The binder covers a mixed surface on a DUF4303 domain-containing protein from Bacteroidota: a strand with exposed backbone, the loops on either side of it, and a neighboring helix that bears both hydrophobic and polar side chains.

The target sequence is: MSKSNNKIKLSEEEALKIIVDLDQIVVSLDKIKSHFAEDSDFQKHDKILSDYIINEQVNQTLAQIRGLLSSKFSLIVGEDDMDDLERACSTNRYWCPESKETAVPTNPENWHERNLPVLSGSIINEFDFFYQLFRKNKQSMYAFALILDDDCLSAYSAVSTIESLNKIHKNKEWDASEWCFCVSQGAVKEGVDTFTRLLLDRYRKDIVPLFQQGFDYAPERQKNLQLFTDAMRIAKQELVKKYGNEIEEMAFYLSIPGEPIVEKNSVLAINNEGNTKVKELLDSLYI

The starting design, a 65-residue minibinder, is: DDDLNYSVKSARRENGRTVVVLKDKDSDDEDDDLVLIFGPGITLEEVRKFLSNAGMELPASLFSE

This is the structural model for those sequences.
């Protein structure tokens, strides 16, 4: 059995440089994690993490640290044609992003049209879960909302019932973020979260590469917003066919915090104007 | 169809809310788990009753703080 009790030597200056650089990286990553500890906006979290790594040259700093430490090891090869450092690293598994055989990506201009039925189906599946759950609890749903992120790249569903109104703050009956029931992660089988994974995949594949060319995201954001709006409208129409007029009397809408005009437009596009709950909702979206 | 096809995998309190993880009975994939969140005005006992009425039991052994 070969013993390896060789020592490597670092000067105090070399050791301090390593520790200072590692401390900056560790603390910065902890601050990013803590900033998003209660925030479900995973796309914004991922972007900020990526921005930190790129803008602060974290990869370059780690490579310099590795280079400094590796320079302290013997280059003498053993009978296995490896030096000590090569031997120690030989069992590493390196994470690689999934390799894609790149044909020119097919990015049809009609992606949103093609995926509209998929999203409306996902909304119906999510609603069916809530509807069955609340029926078993004898609660009367008055509202169903999708809460979107600022970029319209993800959504989660929230529900409010008449019976739960005394459990929320006063004057919050139309603030979907304050409601008592939501699905924040995981799919209701083939639900909204399953669809937003497809939307995020399109974003990463087809949209992110365009930013190097000064791409304006606003028109794409609007296409995503219109997709969610149209899908909700279609889903409500199908749910009225499935469950009857009680669904027609519910308010369905998109909630985007800080965007009351966008929310109002979604209410008008999704619901019939004669609906009493819709009128209450529109009044609450004070312009 | 009268029964939801989920069972309780775990539950916890988080920032005044009750977070319940539901396992899809037909899936071994944790990506098919559903996370149901109850607002801070809903007590743990109310959560247990709500789930029980839908056929989902939340024994104390599955709850963590």

The binder's third strand pairs with target residues C182 to Q185, its helix lies against L133, N137 and F181, and several of its side chains gather around F129. Here, residues numbered above 100 belong to the target and all others to the binder. Every structure and binding outcome below comes from prediction, and none from experiment. Each mutant is made from and compared with the reference, the best design so far.

The first mutant is L34M, in the binder's third strand, where leucine rests against target residues F129, V183, A187 and V188. The substitution is predicted to be helpful, and the mutant becomes the reference. Methionine meets the same residues, so the contacts do not explain the gain, although its flexible chain may settle among them more comfortably.

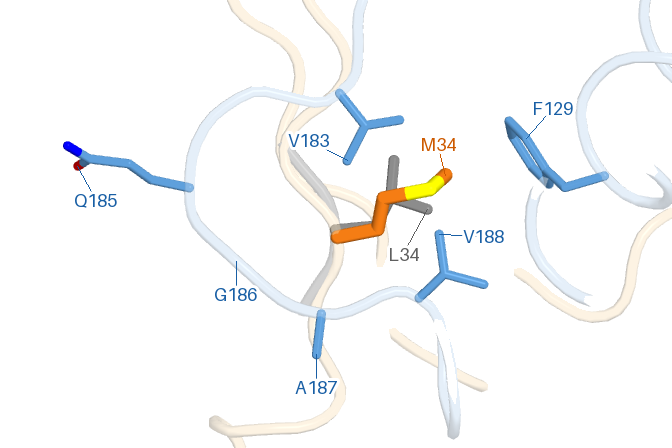
L34M, with the old side chain in gray, the new one in orange, and target residues including F129, V183, A187 and V188 in blue. Each close-up shows one of several predicted models, with close polar atoms joined by dashes; some don't hold up in repeat predictions, and the text doesn't count them.

D33W/E46W/F50Q alters a loop and the helix. In the reference, D33 forms a backbone hydrogen bond with A187, E46 makes a salt bridge to K167, and F50 lies among L133, F134, N137 and F181. Predicted affinity is far lower, and the mutant is set aside. W33 only grazes the target, W46 leans on K167 and F181 without the charge pairing, and Q50 keeps N137 and hydrogen-bonds to Q139 but leaves the hydrophobic residues. Any of these losses could contribute.

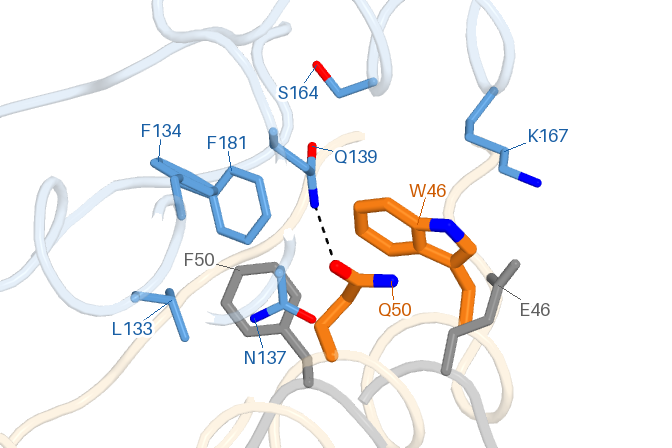
F50Q and E46W, shown with target residues including L133, N137, Q139, K167 and F181.

G39S adds a side chain just beyond the third strand, where glycine makes a backbone hydrogen bond with target C180. It is expected to reduce affinity, so glycine stays. Serine preserves the bond and touches C180, while G41 gains a hydrogen bond to K167 and A54 meets K136. These added contacts do not account for the decline; perhaps the loop needs a conformation that glycine adopts more easily.

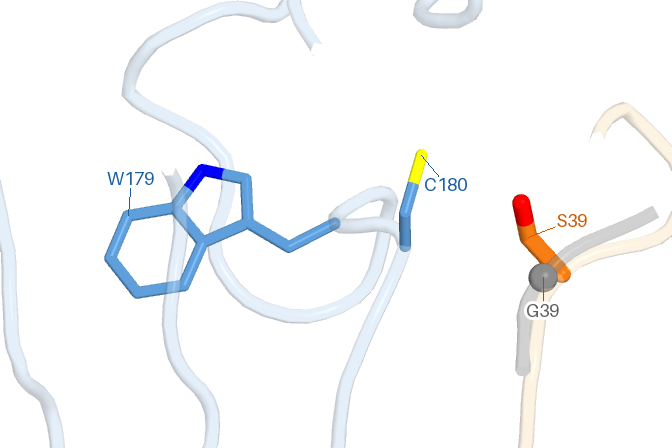
G39S beside target residues W179 and C180.

F50I replaces the helix's aromatic contact with L133, F134, N137 and F181 by a branched aliphatic group. The change is predicted to boost binding and joins L34M in the reference. Isoleucine retains L133 and N137, including the backbone hydrogen bond to the latter, but gives up F134 and F181 in this model. A smaller hydrophobic residue may let the helix sit with less strain, even though it covers less surface.

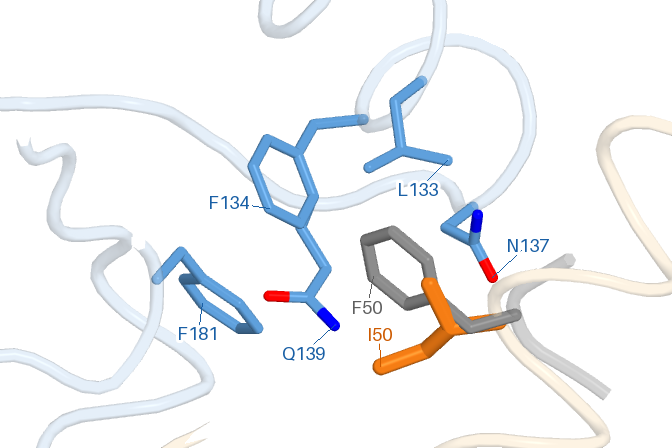
F50I with target residues L133, F134, N137, Q139 and F181.

M34I returns to the third strand, where methionine now contacts F129 and V183. Predicted affinity is about the same, and methionine is retained. Isoleucine reaches both residues and also V188; elsewhere, I50 gains F181 and L36 loses F130. Since a branched residue serves about as well, flexibility alone is unlikely to explain methionine's advantage over leucine, which may lie in finer details of shape.

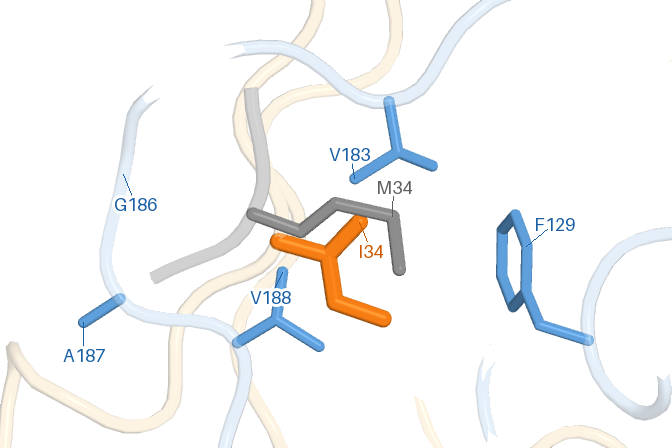
M34I among target residues F129, V183, G186, A187 and V188.

L22R falls in the second strand, at a leucine that lies against target F129. By the model, this mutant is much less likely to bind, and it is dropped. Arginine still touches F129, but L4 loses L133 and L36 loses F130. A charged group is costly to shield from water, and placing one here probably unsettles the surrounding hydrophobic cluster.

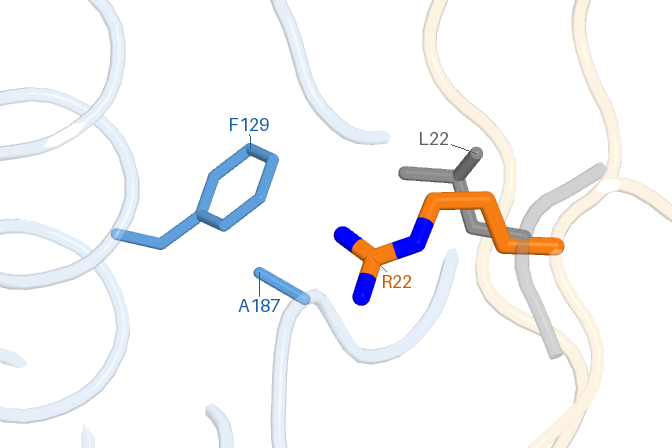
L22R near target residues F129 and A187.

In the helix, K49Y replaces a lysine that only brushes target N137. The substitution is predicted to be harmless but brings no advantage, so the reference stands. Tyrosine makes the same glancing contact, which suggests that this position is too peripheral for either side chain to contribute much.

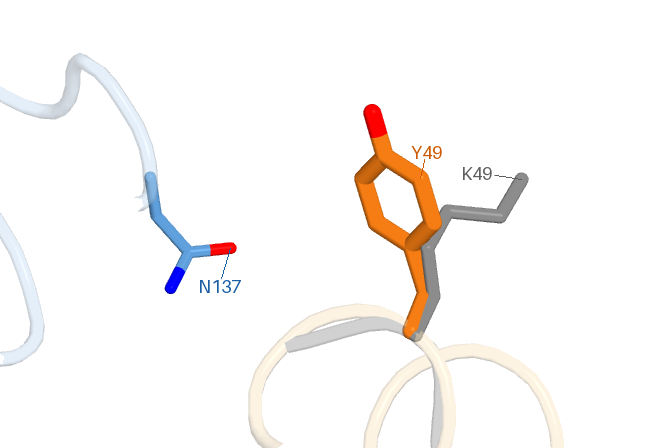
K49Y beside target N137, with the old binder laid onto the new pose.

G41E changes a loop glycine that lies just within reach of target K167. It is expected to leave affinity essentially unchanged and is not kept. Glutamate rests against K167 and I168, and D33 gains a backbone hydrogen bond with A187. No salt bridge to the new side chain appears, so opposite charges in proximity need not add anything, perhaps because water competes for them.

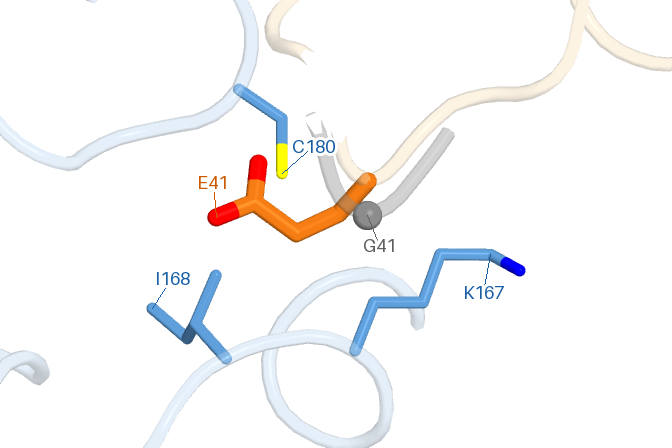
G41E with target residues K167, I168 and C180.

L22F/I37M/F38N spans the second and third strands. L22 contacts F129, I37 pairs with the backbone of C182 and lies over C182 and S184, and F38 meets F181. Together the substitutions are predicted to diminish binding sharply, and none is carried forward. F22 and M37 keep their predecessors' contacts, whereas N38 scarcely reaches C180 and F181, and L36 loses F129. Removing the hydrophobic partner of F181 is a plausible cause, though it is not tested alone.

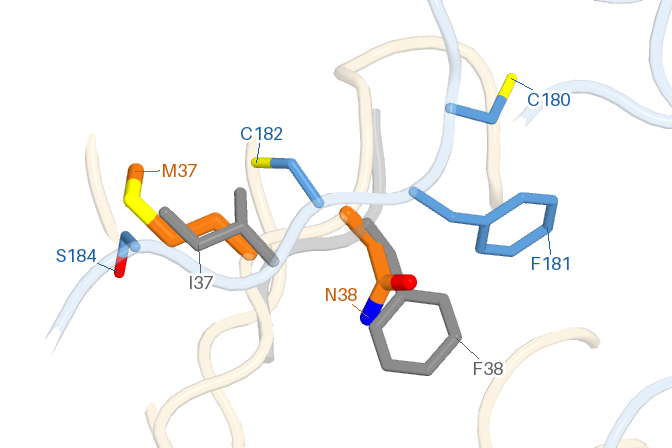
I37M and F38N along target residues C180, F181, C182 and S184.

I50L exchanges the isoleucine touching L133 and N137 for its isomer. The model finds the mutant about as likely to bind, and isoleucine remains. Leucine keeps the interactions with N137 and trades L133 for F181. Either medium-sized aliphatic residue appears to suit this site.

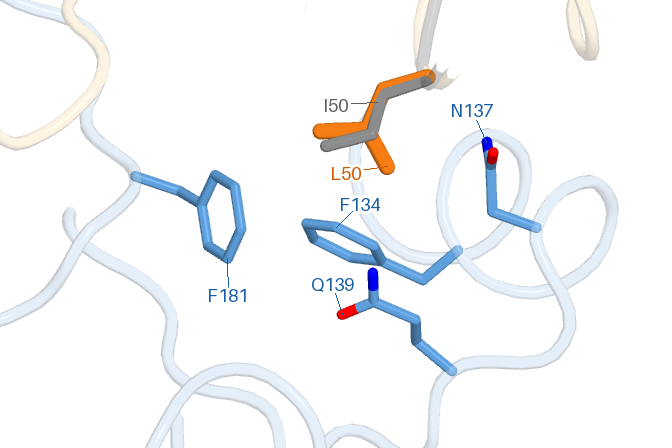
I50L with target residues F134, N137, Q139 and F181, with the old binder superimposed on the new pose.

Near the binder's amino terminus, L4T replaces a loop leucine that contacts F129, Q132 and L133. Predicted affinity hardly moves, and the reference is unchanged. Threonine has no persistent contact with the target, so the leucine's contacts seem dispensable. A terminal loop may pay about as much to become ordered as it gains from burial.

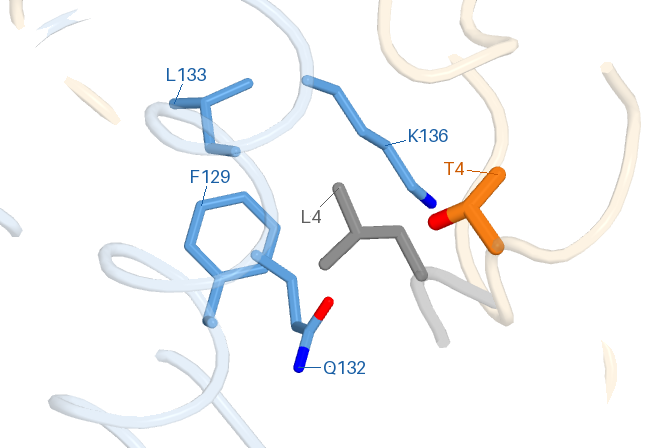
L4T with target residues F129, Q132, L133 and K136.

L36F enlarges a third-strand residue that sits against F129 and F130. The effect on binding is predicted to be neutral, and leucine is kept. Phenylalanine additionally reaches L133, F181 and C182, V35 gains a backbone hydrogen bond with Q185, and I50 meets F181, while I37 loses S184. The cost of accommodating the ring may offset its broader contact.

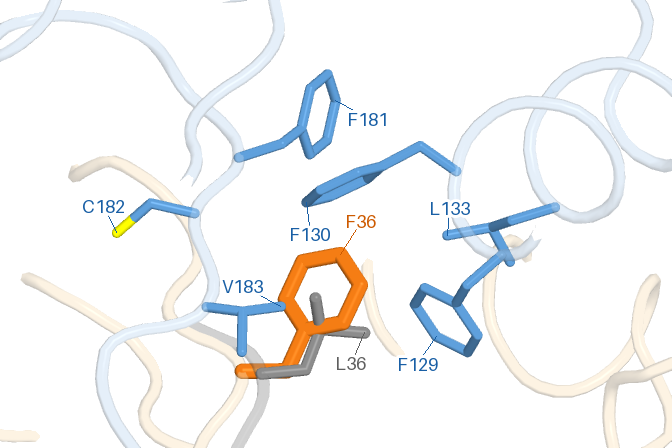
L36F among target residues F129, F130, L133, F181, C182 and V183.

L22V/I37L/F38I revisits the residues that contact F129, the C182–S184 stretch and F181, respectively. The combination is predicted to be harmless, though no improvement, and is not adopted. V22 loses steady contact with the target, L37 behaves like isoleucine, and I38 stays against F181, now joined by I50. Set beside L22F/I37M/F38N, this suggests that position 38 needs hydrophobic character more than an aromatic ring, although the accompanying substitutions also differ.

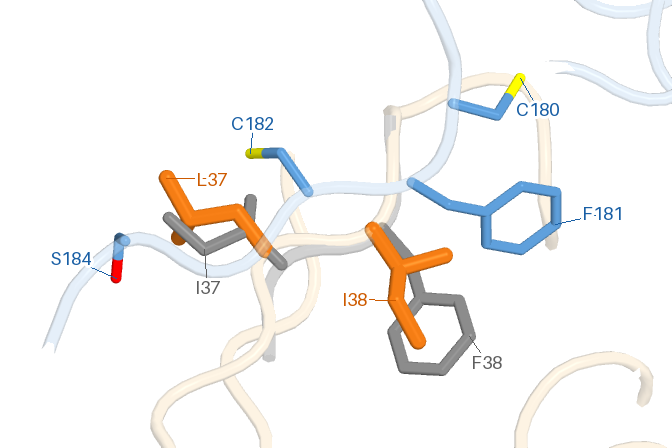
I37L and F38I along target residues C180, F181, C182 and S184.

D2E/D31A/I37T changes two loop aspartates, neither in steady contact with the target in the reference, and the isoleucine lying over C182 and S184. This mutant is expected to enhance affinity and becomes the reference. T37 keeps the interactions with C182 and hydrogen-bonds to S184, the V35 backbone gains hydrogen bonds with S184 and Q185, and I50 reaches F181. E2 only skims Q132 and K136, as A31 does R197. Threonine favors strands and offers a hydroxyl to the facing serine, making it a plausible contributor, but its effect cannot be separated from those of the loop substitutions.

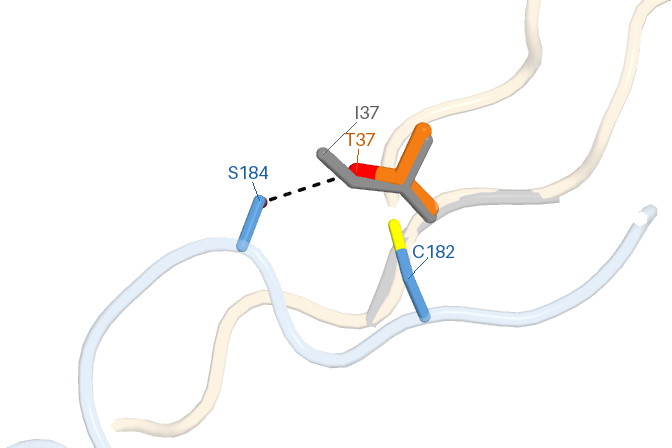
I37T opposite target residues C182 and S184.

A54Q lengthens a helix residue whose methyl group rests against target K136. It is predicted to be very harmful, and alanine stays. Glutamine hydrogen-bonds to the backbone of Q132 and touches L133, and N53 bonds to the backbone of K136, but Y6 loses V188 and I50 loses F181. The longer side chain probably shifts the binder, at a cost the new hydrogen bonds do not repay.

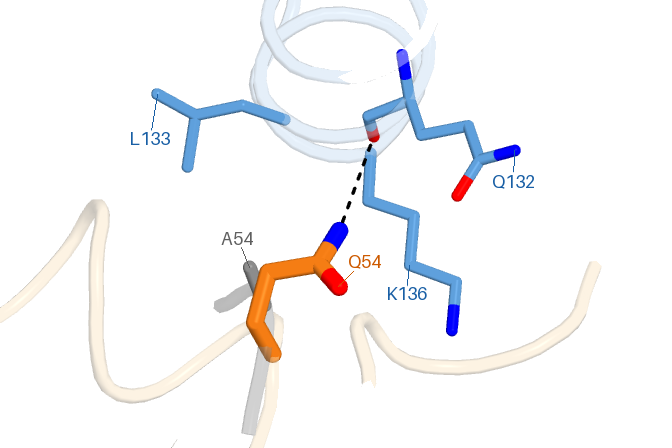
A54Q with target residues Q132, L133 and K136.

The best design overall carries D2E/D31A/L34M/I37T/F50I. Its predicted affinity is far higher than that of the starting design, and its interface is modelled with confidence.

Its sequence is: DEDLNYSVKSARRENGRTVVVLKDKDSDDEADDMVLTFGPGITLEEVRKILSNAGMELPASLFSE

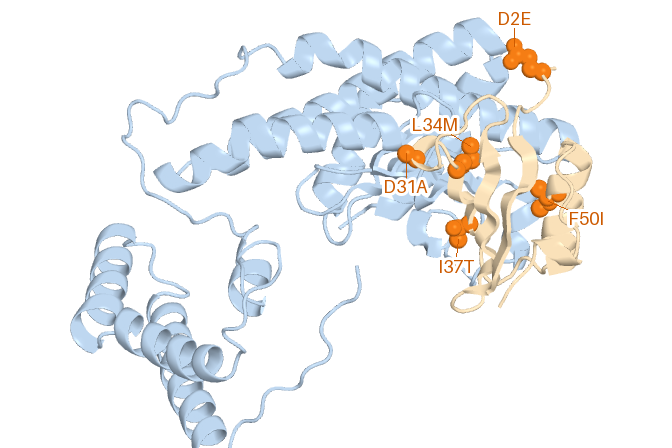
The final complex, with the target in pale blue, the binder in pale orange, and side chains that differ from the start as orange spheres.

For this target, the predictions favor a binder whose backbone at positions 35, 37 and 39 pairs with the target from C180 to Q185, with glycine at 39 and probably threonine at 37, facing S184. Hydrophobic side chains support this pairing: methionine or isoleucine at 34 and leucine or phenylalanine at 36 against F129, a nonpolar residue nearby at 22, and phenylalanine or isoleucine at 38 against F181. In the helix, the predictions favor isoleucine or leucine at 50 and a small residue at 54, and the best design retains the salt bridge from E46 to K167. Positions 4, 41 and 49 tolerate the substitutions tried. The changes to avoid are arginine in the cluster around F129, serine at 39, a long side chain at 54 and, less certainly, polar residues at 38 and 50. A side chain that fits its site appears to count for more than one that touches more of the target.